# Mutating a minibinder against Bacillota poly(A) polymerase

Target, poly(A) polymerase from Bacillota: MKVQKKLKRKIEPVHFLKAVNRCKGEVVLTTLEGDCLNLKSTLSRYIFAVNVEQKEFPKSEVCFEEGDYDFIREYLI

Starting minibinder: NKKKILIKIMIIVLTKLVIELYAKYNGIKPEEVSEETQEKIFKIMKNTVEEAVKKGDKVALRRLKKLV

Predicted structure:
């Protein structure tokens, strides 16, 4: 069952992406503009990391399987 | 052609930004990253962008283009 939660504003992107690697299902970030970035996709992971360092993903939401919540909960609101 | 040039610039820009991230996480300045490591990062970024082009990952490529 898919769950959607807001990403915290001040996260370390590499630490979050390592936690995403532990997730069994897809982890999709949806930007304010409606872009969906698959955080299991290699280019999307690099784009996410560099953009968060430049503060370009405010108010993004993360969609993931409920069973993966404990891996990433510390990065979500 | 302009499309090939843009892809090369996107690879160069992404490589620079990833080198900066690498340096930050290793507690060094970007200019202290060895040439060997920079070349490894470049090869990874080149392959990553070229694979995204082949697969038509329009969202990631558009976000990368914005960094250029």
């Amino acid at each position: 069952m898919k769950v959607q939660k807001k990403l915290k504003r001040k996260i370390e992107p590499v630490h979050f992406l390592k936690a995403v690697n532990r997730c069994k299902g897809e982890v999709v970030l949806t930007t304010l503009e409606g872009d969906c970035l698959n955080l299991k996709s290699t280019l999307s992971r690099y784009i996410f990391a560099v953009n968060v360092e430049q503060k370009e993903f405010p108010k993004s939401e993360v969609c993931f399987e409920e069973g993966d919540y404990d891996f990433i909960r510390e990065y979500l609101i | 052609n302009k499309k090939k040039i843009l892809i090369k610039i996107m690879i160069i820009v992404l490589t620079k930004l990833v080198i900066e991230l690498y340096a930050k996480y290793n507690g060094i300045k970007p200019e202290e990253v060895s040439e060997e490591t920079q070349e490894k990062i470049f090869k990874i970024m080149k392959n990553t962008v070229e694979e995204a082009v082949k697969k038509g990952d329009k969202v990631a490529l558009r976000r990368l283009k914005k960094l250029v």

Nothing here was measured experimentally; all structures and binding effects are computational predictions.

## 1. L17I and R63M

Relative to the starting design, which was the first reference, L17I with R63M made a much poorer predicted binder. Binder L17 had rested against target V50, while R63 formed salt bridges with target E33 and D35 and lay against I47 and F57. Methionine offers those acids no charged partner, which may have contributed, but the variant could not be placed reliably on the target. Both mutations were dropped.

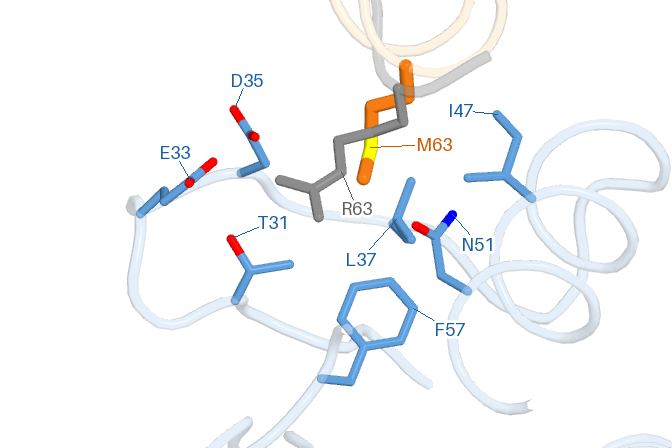
R63M near target E33, D35, I47 and F57, with the old side chain gray, the new one orange and target residues blue. The close-ups each come from a single predicted structure, whose polar contacts are dashed; the text counts only contacts that most of the models share.

## 2. D57Q and A60L

With D57Q and A60L in place, the reference was expected to remain by far the better binder. Binder A60, in helix 3, had sat against target L43, and loop residue D57 only grazed target S41 and S44. No dependable binding mode emerged. Leucine may have been too bulky for the alanine's space, though its effect was not isolated.

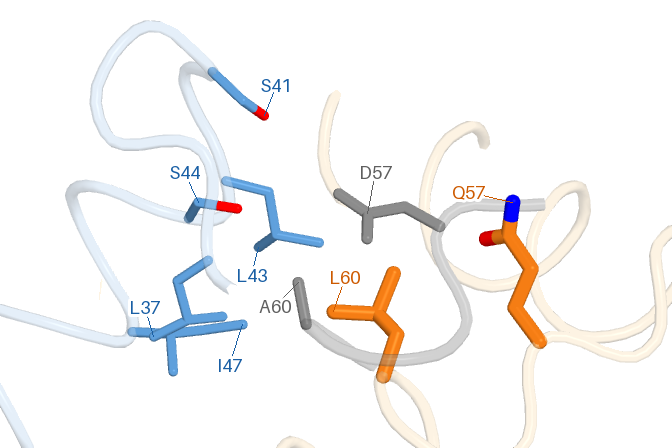
A60L and D57Q beside target S41, L43 and S44.

## 3. L17V and R62Y

For the L17V/R62Y variant, predicted binding was far worse. The modelled complex was too uncertain to show new contacts. Valine plausibly fell short of target V50, and tyrosine could not reproduce the salt bridge from binder R62 to target D35. The reference stood.

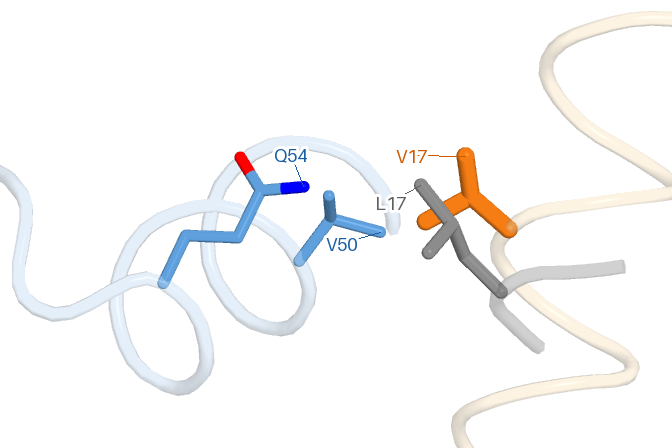
L17V with target V50 and Q54.

## 4. T48V and L67M

Compared with the reference, T48V with L67M made a better predicted binder. In helix 2, binder V48 met the same target residues as the threonine had: T42, L43 and Y46. Exchanging a hydroxyl for a methyl preserves shape and probably suited this largely nonpolar patch.

Binder position 67 stayed peripheral, its light contacts shifting from target V50, N51 and Q54 to I47, V50 and N51. Binder V59 and L64 loosened against target L37 and I47, respectively, so contacts alone did not explain the gain. The double mutant became the reference.

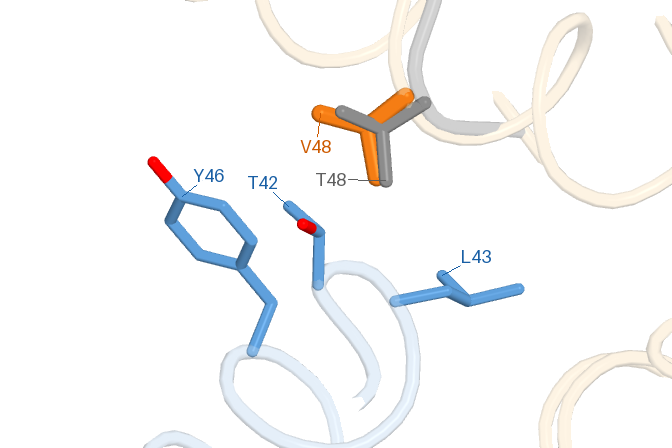
T48V against target T42, L43 and Y46.

## 5. L14Y and D57N

Adopting L14Y and D57N would, by prediction, have left the reference much the stronger binder. Binder L14 had only brushed target L43 and Y46, while D57 now hydrogen-bonded to target S41. The variant had no trustworthy placement and was discarded. Crowding by the tyrosine or a weaker hydrogen bond from neutral asparagine could have been responsible.

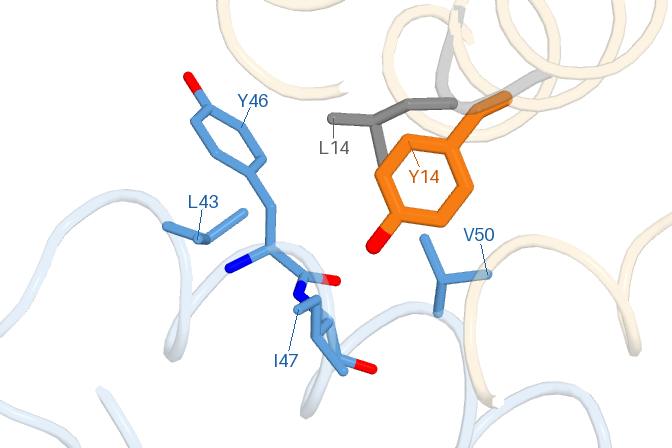
L14Y near target L43, Y46, I47 and V50.

## 6. Y25R and E39K

For the Y25R/E39K variant, the interface was predicted to bind better. In helix 1, binder Y25 had hydrogen-bonded to target E12 and leaned on V14. Arginine kept the V14 contact and turned the hydrogen bond into a salt bridge, as its long stem and charged tip allow. Binder position 39 had no consistent target contact before or after, so Y25R seemed the likelier contributor, although it was never tested alone. Both mutations were carried forward.

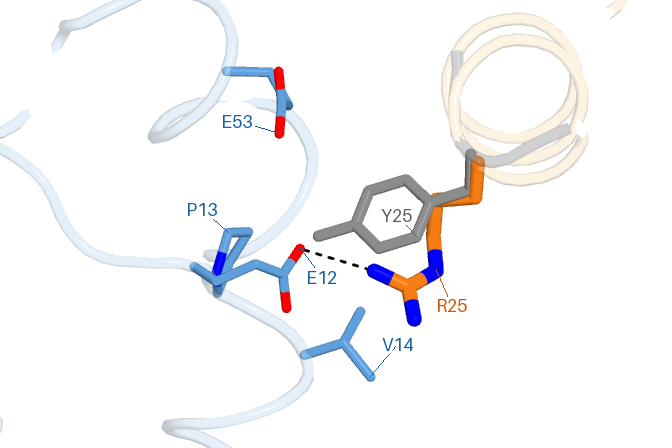
Y25R beside target E12 and V14.

## 7. M45F and R63M

Against the new reference, M45F with R63M gave a far poorer computed binder. Binder F45 met target Y46, as the methionine had. Binder M63 retained target I47 and F57 and added L37, but gave up the salt bridges to E33 and D35. Elsewhere, binder L21 lost its packing with target A49, and V48 with target Y46. Either the missing polar contact or displacement by the rigid ring might have explained the drop, and neither mutation was kept.

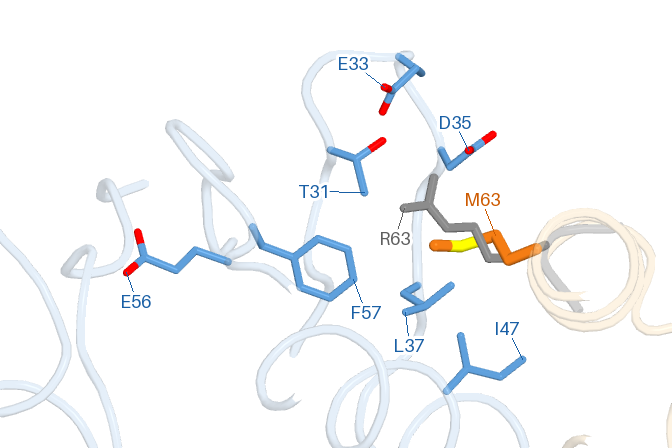
R63M among target E33, D35, L37, I47 and F57.

## 8. K24F and D57A

Had K24F and D57A gone ahead, the reference would have been the better predicted binder by a wide margin. Binder K24 had lain along target E53 and paired with its charge, and D57 had hydrogen-bonded to target S41. Neither replacement can make those polar interactions, a likely reason why no convincing complex emerged.

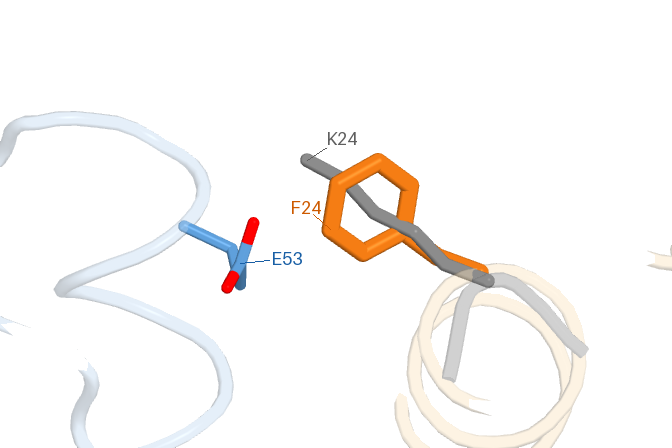
K24F by target E53, with the variant overlaid on the reference pose.

## 9. A52Y and M67L

For the A52Y/M67L variant, modelled binding was much weaker. Its position on the target was unresolved. Binder A52 had sat directly against target L43, where a tyrosine probably lacked room. M67L merely restored the starting residue at the interface's edge, making it the less likely cause.

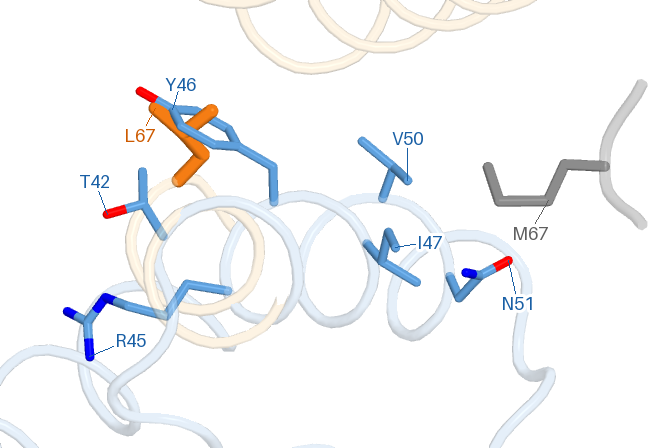
M67L near target I47, V50 and N51, superimposed on the reference pose.

## 10. D57E and L64M

Relative to the reference, D57E with L64M produced a much worse predicted binder. Both were conservative mutations, yet no reliable arrangement was found. Glutamate's extra carbon may have spoiled the hydrogen bond to target S41. Binder L64 had only skimmed target L43 and I47, so its contacts offered little explanation.

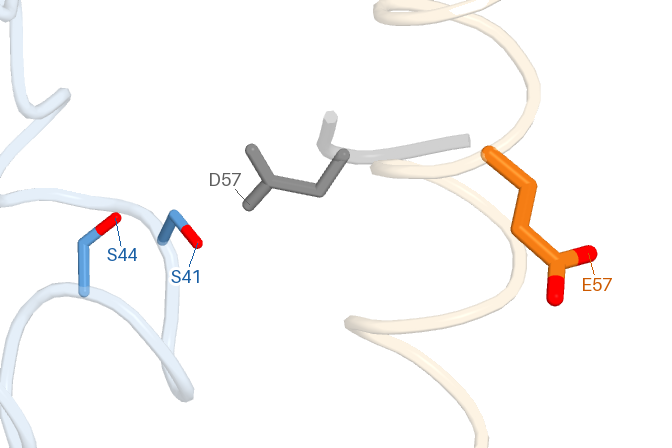
D57E with target S41 and S44, laid over the reference pose.

## 11. M45I and A52I

With M45I and A52I introduced, the reference was predicted to stay far ahead. On helix 2, binder M45 had contacted target Y46, and A52 target L43. The new contacts could not be established, but isoleucine branches close to the backbone and may have fitted poorly in place of either a flexible methionine or a small alanine.

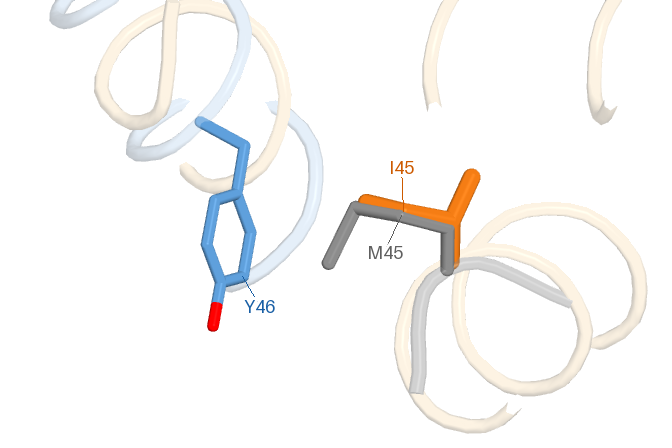
M45I next to target Y46, overlaid on the reference pose.

## 12. L21Q and R63E

For the L21Q/R63E variant, computed binding fell sharply. Binder L21 had nestled against target A49 and E53, and glutamine made that position polar. Glutamate at binder position 63 would have faced target E33 and D35 with a like charge. Repulsion was a reasonable inference, though there was no credible complex to check it against.

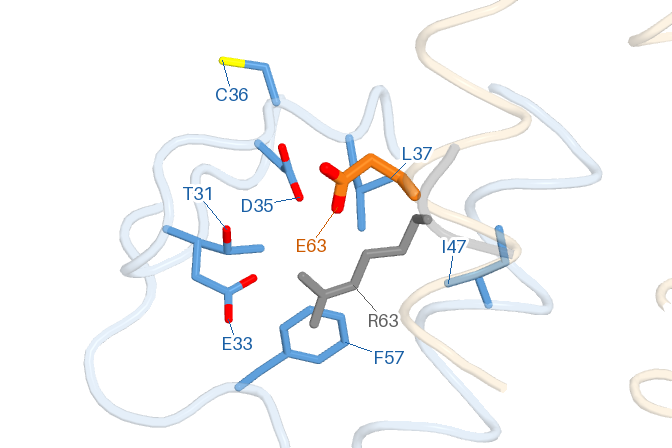
R63E near target E33 and D35, superimposed on the reference pose.

## 13. M45L and K66T

Next to the reference, M45L with K66T made a far weaker predicted binder. Binder K66 had formed a salt bridge with target D35, which short, neutral threonine cannot do. Leucine may also have fitted target Y46 less well than methionine. The variant's placement was too doubtful to tell these possibilities apart.

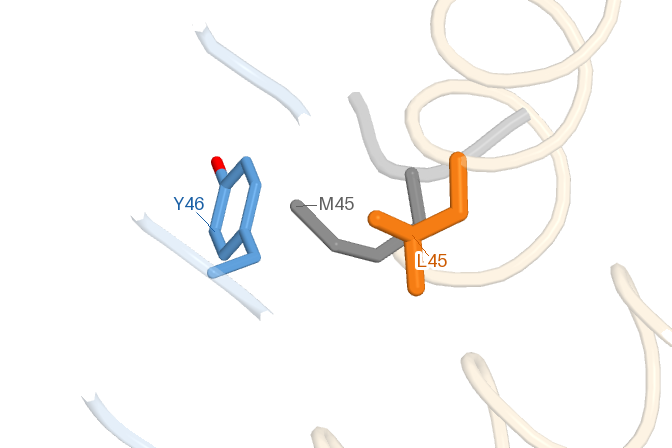
M45L beside target Y46.

## 14. K24E and V49Q

Accepting K24E and V49Q would have left the reference with much the better expected binding. K24E replaced a salt bridge to target E53 with probable repulsion, while V49Q put a polar group where the binder had lightly touched target L43. No well-defined complex resulted, and the reference was retained.

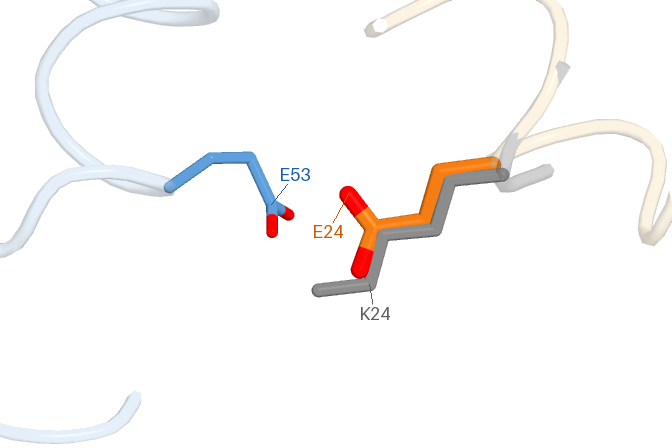
K24E by target E53, laid over the reference pose.

## 15. V48Y and L64T

For the V48Y/L64T variant, the interface was predicted to bind far worse. Binder V48 had fitted among target T42, L43 and Y46, a space that tyrosine probably overfilled. L64T also removed nonpolar surface near target L43 and I47 and introduced a weaker helix former. The new contacts remained unknown.

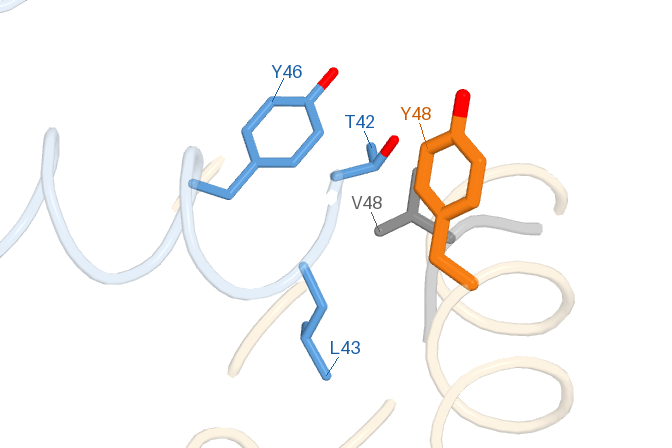
V48Y among target T42, L43 and Y46.

## 16. V59P and R63T

Relative to the reference, V59P with R63T made a far better predicted binder. Binder V59 had scarcely reached target C36 and L37, whereas P59 settled against C36. Proline is often tolerated near the start of a helix, as here in helix 3.

Binder T63 gave up the arginine's salt bridges and its contacts with target I47 and F57. It instead hydrogen-bonded to target D35 and fitted against D35 and L37, while binder K66 gained a hydrogen bond to the backbone of target E33. Together, the mutations may have let helix 3 sit closer to this target strand. Both were kept.

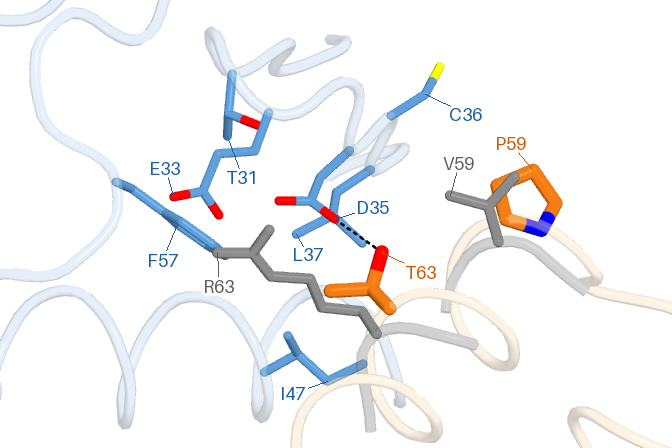
R63T and V59P alongside target E33, D35, C36 and L37.

## The best design and what the predictions favored

The best design carried Y25R, E39K, T48V, V59P, R63T and L67M. It had a confidently modelled interface and was predicted to bind far better than the start.

Final sequence: NKKKILIKIMIIVLTKLVIELYAKRNGIKPEEVSEETQKKIFKIMKNVVEEAVKKGDKPALRTLKKMV

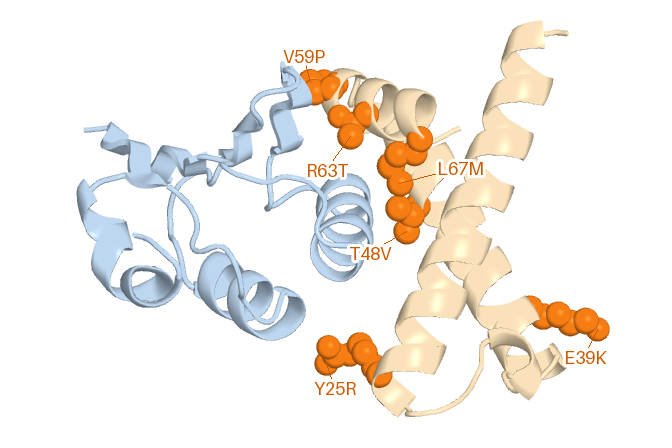
The whole final complex, with the target pale blue, the binder pale orange and side chains that differ from the start as orange spheres.

Because mutations always came in pairs, preferences at single positions remained inferences.

Along the target's helical stretch from T42 to V50, the predictions favored nonpolar side chains of closely matched size. Binder L17 and L21 covered target V50 and A49, binder M45 and V48 met target Y46, and binder V48, A52, A60 and L61 surrounded target L43. Variants with large residues at binder positions 48, 52 or 60 fared badly, as did all that replaced L17 or M45.

Around that patch, the predictions favored complementary polar groups: binder K24, R25 and K66 opposite target E53, E12 and D35, respectively, and binder D57 at target S41. At the target's D35 to L37 strand, compact binder P59 and hydrogen-bonding T63 together outdid valine and arginine, so a salt bridge was not always the best option.

On these predictions, the things to avoid were extra bulk around target L43, acidic residues facing the target's acids, replacement of binder D57, and a purely nonpolar side chain at binder position 63.